Designing an antibody Fv against a DUF2795 domain-containing protein

The target is a DUF2795 domain-containing protein from Geodermatophilaceae.

Target sequence: MTDPHQSATSPGMGQGDVEHRAAIAEALGKEVWPADRETLVAKAQESNAPGRVLADLRRLPEGQRFENVQEVARALGIGTEQHRF

Starting Fv, numbered sequentially along each chain: VH: DVQLQESGPSLVKPSQTLSLTCSVTGDSVTSYAWSWIRKFPGNRLEYMGYVTVQGDTHYNPSLKSRISITRDTSKNQYYLDLNSVTTEDTATYYCANSSLRYWGQGTLVTVSA VL: DIVLTQSPATLSVTPGNSVSLSCRASQSKSYFIHWYQQKSHESPRLLIKAKSTLMSGIPSRFSGSGSGTDFTLSINSVETEDFGMYFCQQTKGRFDTFGGGTKLEIK

Predicted structure:
Amino acid sequence: MTDPHQSATSPGMGQGDVEHRAAIAEALGKEVWPADRETLVAKAQESNAPGRVLADLRRLPEGQRFENVQEVARALGIGTEQHRF
Amino acid sequence: DVQLQESGPSLVKPSQTLSLTCSVTGDSVTSYAWSWIRKFPGNRLEYMGYVTVQGDTHYNPSLKSRISITRDTSKNQYYLDLNSVTTEDTATYYCANSSLRYWGQGTLVTVSA
Amino acid sequence: DIVLTQSPATLSVTPGNSVSLSCRASQSKSYFIHWYQQKSHESPRLLIKAKSTLMSGIPSRFSGSGSGTDFTLSINSVETEDFGMYFCQQTKGRFDTFGGGTKLEIK
């Protein structure tokens, strides 16, 4: 039986959002930052990321430079409600 | 469709502050992260730093205490300030988006007494 | 910190021949190399992003490859408009580092 408890999630994130962000983070790793959309897509392809992750990364705005996975998640609308001002 | 144009002095004296403007047309200055790059005599390029879409700044450690990059959304411009210049800061200065896909034409700044 | 060494400093080639430009990193780390062309009196132009991704509008005779510390920009069948400076860049380690450049000139 798998443990249904995961690391604590931030308020406002559903379980699906946590798993979605984790899949993106796994595909990109920690060595890619900072990076723009094209570099993130290239890294994810190199890591054989799921098609869902590649599709998400291709939705990122052009011309931005992302410093970490949280900035990517924010740009994709994953769990952004907890990052109000 | 995005276009960039550098402007500012072509001659600056040592110990002064070099101040340059990049005028952005074809899109909002808030749509991209923006950078400054310089090319020294002898064709060496240096990435100086960038400002994010959110307004946070990231600077080359070799320039850390001397560099400031700011933007003015009402004028659709962003700026370079480089303090305490020496003749070693003589270079062609380029504005560009942070991924270096869009570039200005460059402006030569000479630092000389 | 990562130093990028491009070689040769100057490469003379007859149009129609193929060439390879070298970019070597001082450390073996996972990172992406980007390639730029700069012709006289022009701004740099991005050719290859993230080692091997050809930018839109760049001719298919350009390609990038490499791993570890050794990266290559290849130009198949050099054309007269290809002469100029070529720079590699990395965006990991020290804050964004360029190589010293290779001048591609007509033989």
């Amino acid at each position: 039986m798998t443990d249904p408890h995961q690391s604590a999630t931030s308020p406002g994130m559903g379980q699906g959002d946590v798993e979605h962000r984790a899949a993106i983070a796994e595909a990109l790793g920690k060595e890619v930052w900072p990076a723009d959309r094209e570099t993130l897509v290239a890294k994810a392809q190199e890591s054989n990321a799921p098609g869902r992750v590649l599709a998400d990364l291709r939705r990122l705005p052009e011309g931005q430079r992302f410093e970490n996975v949280q900035e990517v998640a924010r740009a994709l609308g994953i769990g952004t409600e907890q990052h109000r001002f | 469709d995005v276009q960039l144009q550098e402007s500012g002095p072509s001659l600056v004296k040592p110990s002064q502050t070099l101040s340059l403007t990049c005028s952005v047309t074809g899109d909002s200055v808030t749509s991209y992260a923006w950078s400054w790059i310089r090319k020294f005599p002898g064709n060496r390029l240096e990435y100086m730093g960038y400002v994010t879409v959110q307004g946070d700044t990231h600077y080359n450690p070799s320039l850390k205490s001397r560099i400031s990059i700011t933007r003015d959304t009402s004028k659709n411009q962003y700026y370079l300030d480089l303090n305490s210049v020496t003749t070693e800061d003589t270079a062609t200065y380029y504005c560009a988006n942070s991924s270096l896909r869009y570039w200005g034409q460059g402006t030569l700044v000479t630092v000389s007494a | 910190d990562i130093v990028l060494t491009q070689s040769p400093a100057t490469l003379s080639v007859t149009p129609g021949n193929s060439v390879s430009l070298s970019c070597r990193a001082s450390q073996s780390k996972s990172y992406f190399i980007h390639w730029y062309q700069q012709k006289s009196h022009e701004s740099p132009r991005l050719l290859i992003k993230a080692k091997s991704t050809l930018m839109s509008g760049i001719p298919s005779r350009f390609s990038g490859s490499g791993s570890g510390t050794d990266f290559t920009l290849s130009i198949n069948s050099v054309e007269t408009e290809d002469f100029g400076m070529y720079f590699c860049q990395q965006t990991k380690g020290r804050f964004d580092t360029f190589g010293g450049g290779t001048k591609l000139e007509i033989k």

All structures here, and all verdicts on whether a substitution strengthens, weakens or maintains binding, are computed rather than measured.

What happens when the starting design receives VH p.Arg101Tyr in CDR-H3 and VL p.Arg94His in CDR-L3?

Result: Predicted affinity increases. VH Arg101 forms a salt bridge with target Glu62, whereas the tyrosine lies against target Glu62 and Gly63 and hydrogen-bonds to target Glu38. VL Arg94 has no stable partner, but the histidine meets target Pro34. Both rings may offer useful packing surfaces, although this variant cannot separate their effects. Both substitutions are carried forward in the running best.

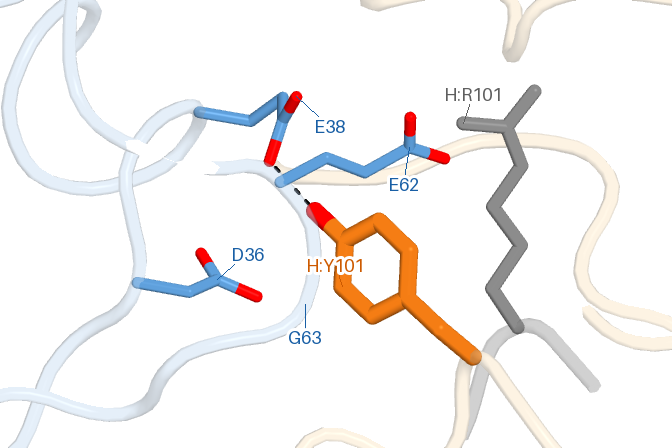
VH p.Arg101Tyr is shown with target Asp36, Glu38, Glu62 and Gly63, with the old side chain gray, the new one orange and the target residues blue. Only one of the repeated predictions is pictured each time, with dashes for its possible hydrogen bonds; some don't hold up in repeat predictions, and the text doesn't count them.

How does VH p.Ser31Asn, in CDR-H1, affect the running best?

Result: It is expected to hurt badly. Serine and asparagine alike only graze target Gln64. Elsewhere, VL Lys49 loses its packing against target Asp36, and VL Ala50 and Thr53 lose theirs against target Glu38. The pose may shift, but the local contacts do not explain so large a penalty.

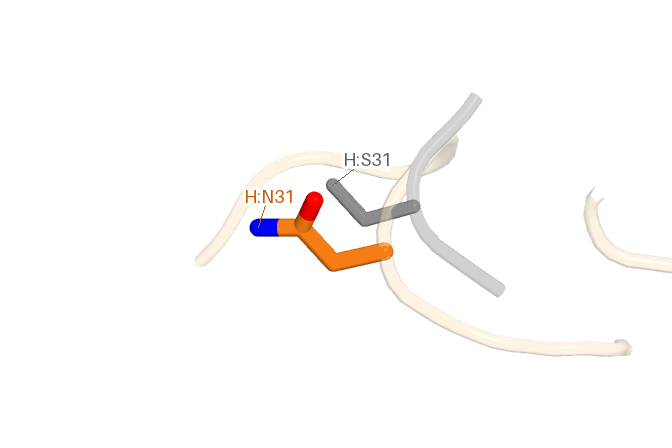
VH p.Ser31Asn is shown, with no target residue near enough to draw.

What follows from pairing VH p.Tyr32Ile in CDR-H1 with VH p.Tyr101Trp in CDR-H3?

Result: The predicted effect is negative. VH Tyr32 rests against target Gly63 and Gln64, which the smaller isoleucine hardly reaches. VH Trp101 touches target Glu38 and Glu62 but lacks the tyrosine's hydrogen bond to the former and its contact with target Gly63. Either substitution could be responsible, and neither is kept.

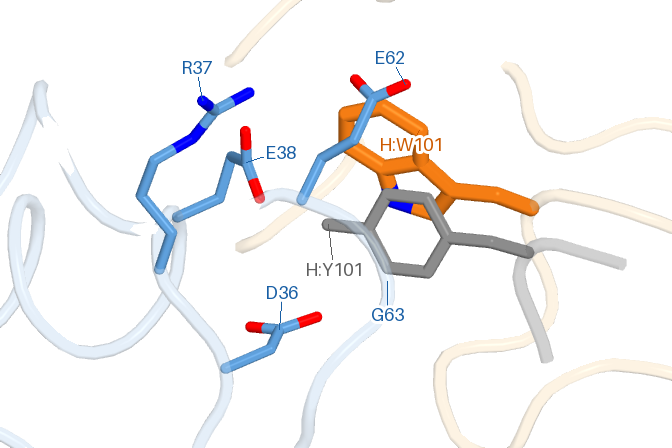
VH p.Tyr101Trp is shown with target Asp36, Arg37, Glu38, Glu62 and Gly63.

How does a variant with VH p.Gln54Phe, in CDR-H2, fare?

Result: Predicted affinity decreases sharply. The glutamine only brushes Glu71 on a target helix, while the phenylalanine presses against it, and VL Tyr31 loses contact with target Ala42. A nonpolar ring may deprive the carboxylate of water without offering a hydrogen bond in return, so added contact need not be favorable.

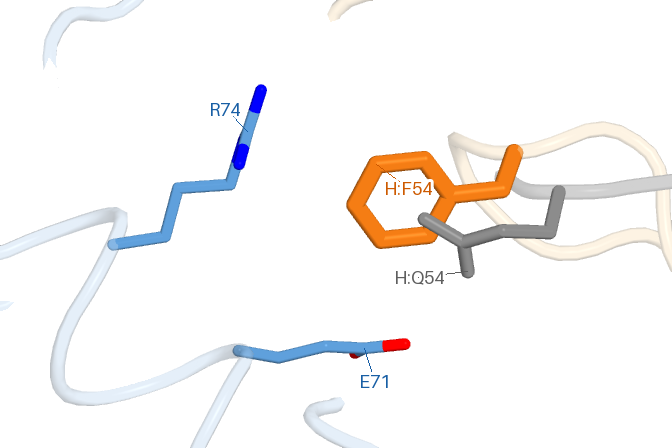
VH p.Gln54Phe is shown beside target Glu71 and Arg74.

What is the effect of VL p.Tyr31Val, in CDR-L1?

Result: It is predicted to be very harmful. The tyrosine lies along a target helix, covering Thr39, Ala42, Lys43 and Glu46, while the valine makes no lasting contact. Neighboring VL Phe32 picks up target Ala42 and Lys43 but leaves target Val32. Valine is probably too short for this surface, and one ring apparently cannot do the work of two.

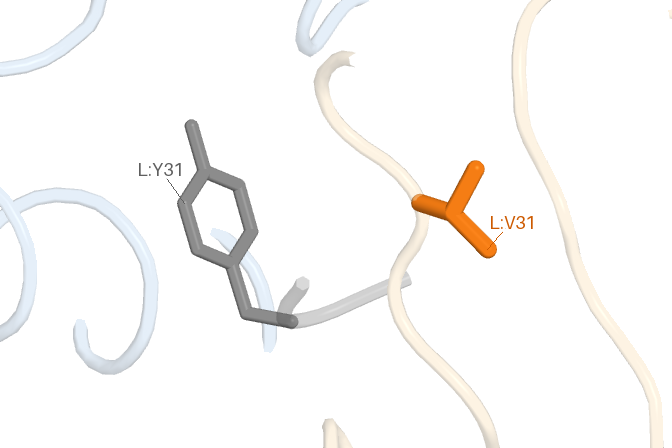
VL p.Tyr31Val is shown with the earlier binder superimposed on the new pose and no target residue near enough to draw.

What does VH p.Ser99Leu do in CDR-H3?

Result: The predicted effect is strongly negative. In the running best, the serine hydrogen-bonds to the backbone of Gly63 in a target loop. Leucine has no hydroxyl and needs more room, which may disrupt that fit. The variant cannot be placed reliably on the target, so its own contacts are unknown.

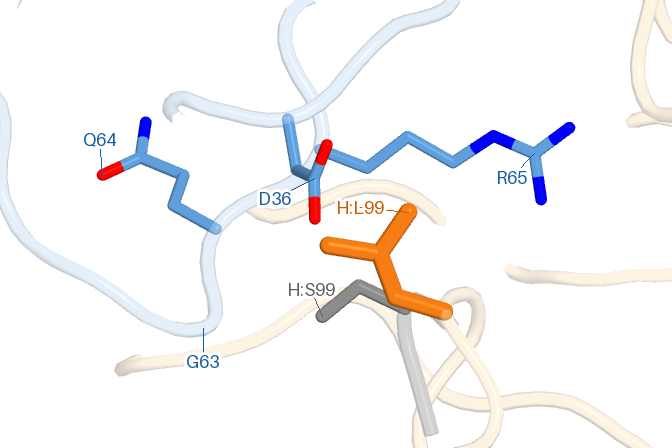
VH p.Ser99Leu is shown with target Asp36, Gly63, Gln64 and Arg65.

What happens when VH p.Tyr101Arg restores the starting residue at this CDR-H3 position?

Result: Predicted affinity decreases. The salt bridge with target Glu62 returns, but the hydrogen bond to target Glu38 and the ring's packing disappear, as does VL packing against target Asp36 and Glu38. Because VL His94 stays in place, this variant isolates the value of VH Tyr101. Spanning the target's helix and loop seems to count for more here than pairing charges.

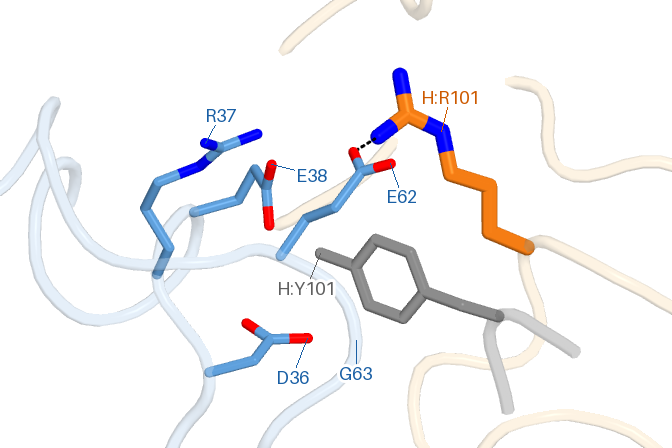
VH p.Tyr101Arg is shown with target Asp36, Arg37, Glu38, Glu62 and Gly63.

How do VH p.Tyr50Ala in CDR-H2 and VH p.Ser99Arg in CDR-H3 act together?

Result: They are expected to hurt severely, and no dependable model of the complex emerges. Alanine removes a side chain that lies against target Arg65 and Glu67 and hydrogen-bonds to the latter. Arginine puts a long, charged group where the serine bonds to target Gly63. Lost packing, crowding or both could account for the outcome.

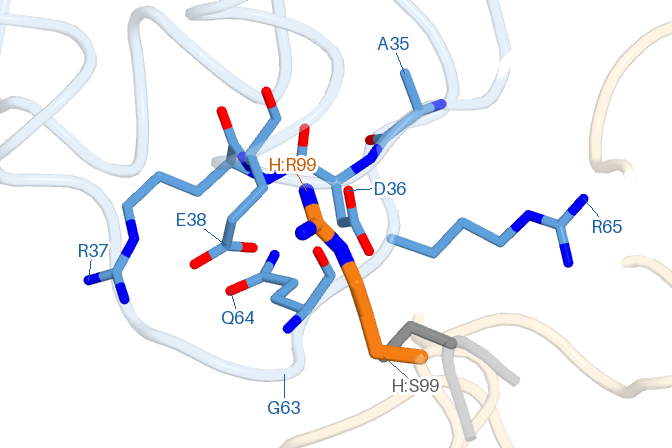
VH p.Ser99Arg is shown with the variant overlaid on the earlier pose, near target Asp36, Glu38, Gly63 and Arg65.

What about VH p.Ser99His on its own?

Result: It is predicted to be highly harmful, and the bound arrangement is uncertain. Histidine can form hydrogen bonds, yet it does not stand in for the serine that bonds to target Gly63. Leucine, arginine and histidine differ in chemistry but are all larger than serine, which suggests that space is limited here.

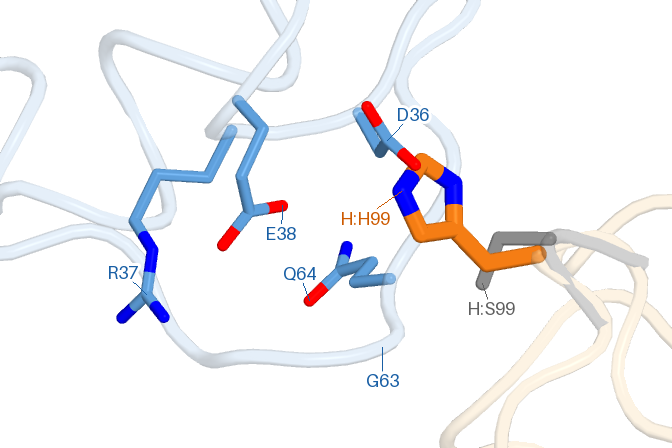
VH p.Ser99His is shown with the variant overlaid on the earlier pose, near target Asp36, Arg37, Glu38, Gly63 and Gln64.

What comes of combining VL p.Phe32Leu in CDR-L1 with VL p.His94Leu in CDR-L3?

Result: Predicted affinity decreases greatly. In the running best, VL Phe32 sits against target Val32 and Thr39, and VL His94 against target Pro34. With both flat rings replaced by branched side chains, the Fv has no trustworthy placement. Shape may matter, but this pair alone cannot show at which position.

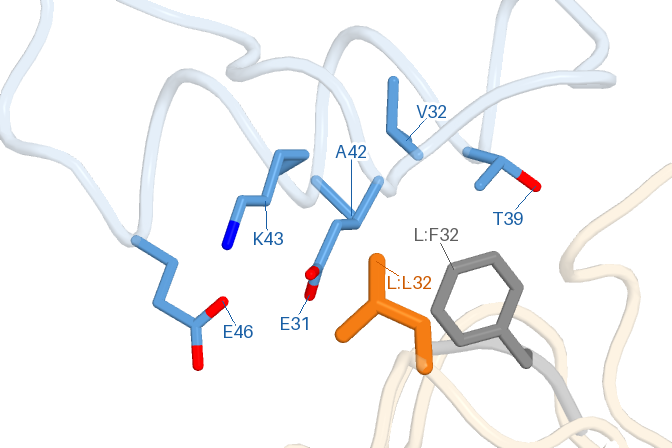
VL p.Phe32Leu is shown with target Glu31, Val32, Thr39, Ala42, Lys43 and Glu46.

How does VL p.Phe32Leu behave alone?

Result: The predicted effect is again strongly negative, and the pose remains unresolved. This substitution therefore does harm even with VL His94 intact. Leucine is also hydrophobic, so the fit against target Val32 and Thr39 probably depends on the reach or flatness of the ring.

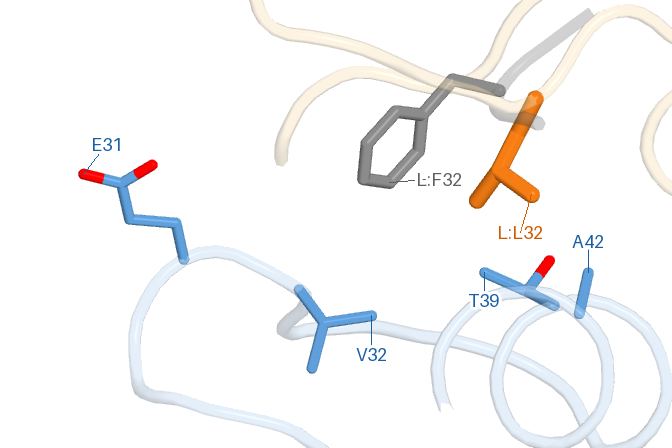
VL p.Phe32Leu is shown with target Glu31, Val32, Thr39 and Ala42.

What is the effect of VH p.Asn97Leu, in CDR-H3?

Result: It is expected to help. The asparagine hydrogen-bonds to the backbone of target Gly63, whereas the leucine nestles against that residue. New hydrogen bonds link VH Ser98 to target Arg65 and VH Tyr102 to target Glu62. Glycine leaves its backbone open to close packing, and leucine may exploit this while settling CDR-H3 into a better position. This variant becomes the running best.

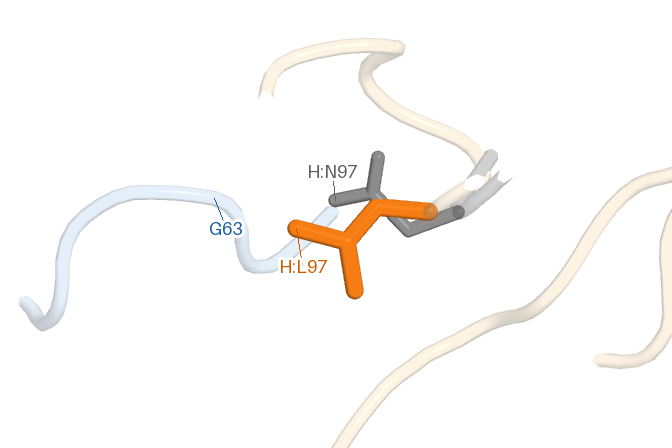
VH p.Asn97Leu is shown beside target Gly63.

How does the running best respond to VL p.Tyr31Glu in CDR-L1 with VL p.Ala50Asn in CDR-L2?

Result: Predicted affinity decreases steeply. VL Tyr31 covers the target helix and now also hydrogen-bonds to its Glu46, while the glutamate instead brings a like charge near that residue. VL Ala50 touches target Glu38, and the asparagine hydrogen-bonds to that residue's backbone and to target Thr39. Repulsion and lost packing plausibly outweigh the new bonds, though neither substitution is tested alone.

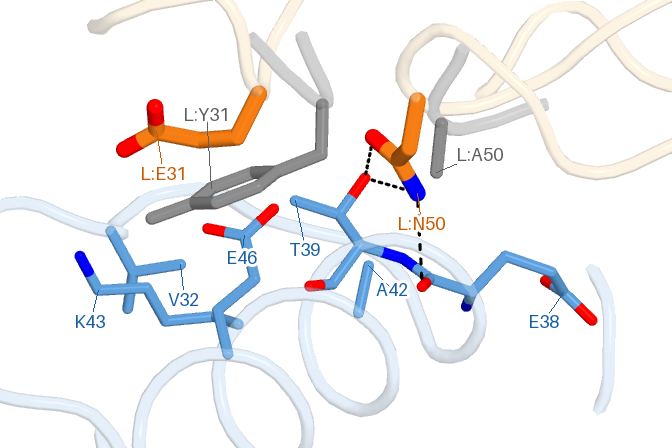
VL p.Tyr31Glu and VL p.Ala50Asn are shown with target Val32, Glu38, Thr39, Ala42, Lys43 and Glu46.

What does VL p.Thr53Val do in CDR-L2?

Result: It is predicted to be harmless, with no clear gain. Threonine and valine have similar shapes and both lean on target Glu38, so the hydroxyl appears dispensable. The running best keeps its threonine.

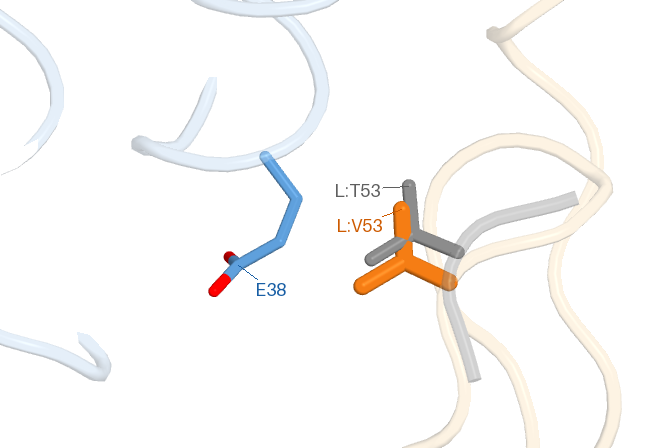
VL p.Thr53Val is shown beside target Glu38.

How does a variant with VL p.Asp96Thr, in CDR-L3, fare?

Result: The substitution is expected to hurt considerably. The aspartate forms a salt bridge with target Arg65, whereas the neutral threonine finds no consistent partner. VH Ser98 also loses packing and a hydrogen bond with that arginine, and VH Tyr102 loses its bond to target Glu62. The charge pair may therefore organize contacts across both chains.

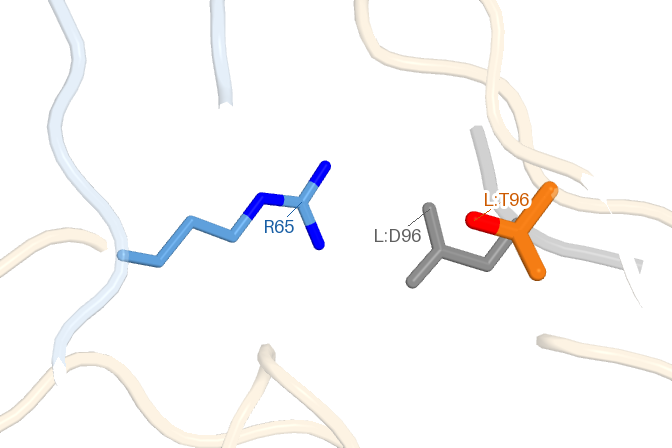
VL p.Asp96Thr is shown beside target Arg65.

The overall best design carries VH p.Asn97Leu, VH p.Arg101Tyr and VL p.Arg94His. It is predicted to bind far better than the starting Fv, and its interface is modelled with confidence.

Final sequence: VH: DVQLQESGPSLVKPSQTLSLTCSVTGDSVTSYAWSWIRKFPGNRLEYMGYVTVQGDTHYNPSLKSRISITRDTSKNQYYLDLNSVTTEDTATYYCALSSLYYWGQGTLVTVSA VL: DIVLTQSPATLSVTPGNSVSLSCRASQSKSYFIHWYQQKSHESPRLLIKAKSTLMSGIPSRFSGSGSGTDFTLSINSVETEDFGMYFCQQTKGHFDTFGGGTKLEIK

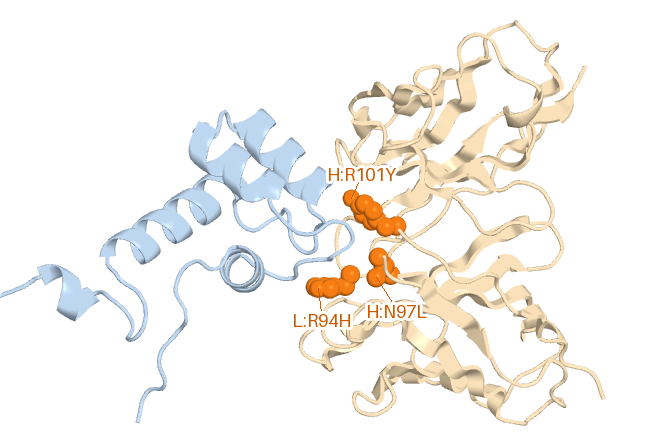
The final complex is shown with the target pale blue, the binder pale orange and the side chains that differ from the start as orange spheres.

Against the target loop from Glu62 to Glu67, the predictions favor a small serine at VH 99, a nonpolar leucine at VH 97 and an acidic side chain at VL 96 to pair with target Arg65. They prefer tyrosine to arginine at VH 101, where it links that loop to target Glu38. Along the target helix from Thr39 to Glu46, they favor aromatic rings at VL 31 and 32, while VL 53 accepts threonine or valine. VH Tyr32, VH Tyr50 and VL His94 also line the interface, but their individual worth is unsettled.

The predictions argue against enlarging VH 99, trimming the CDR-L1 rings, removing the charge at VL 96, or placing phenylalanine at VH 54 or asparagine at VH 31. A negative charge beside target Glu46 is probably also best avoided.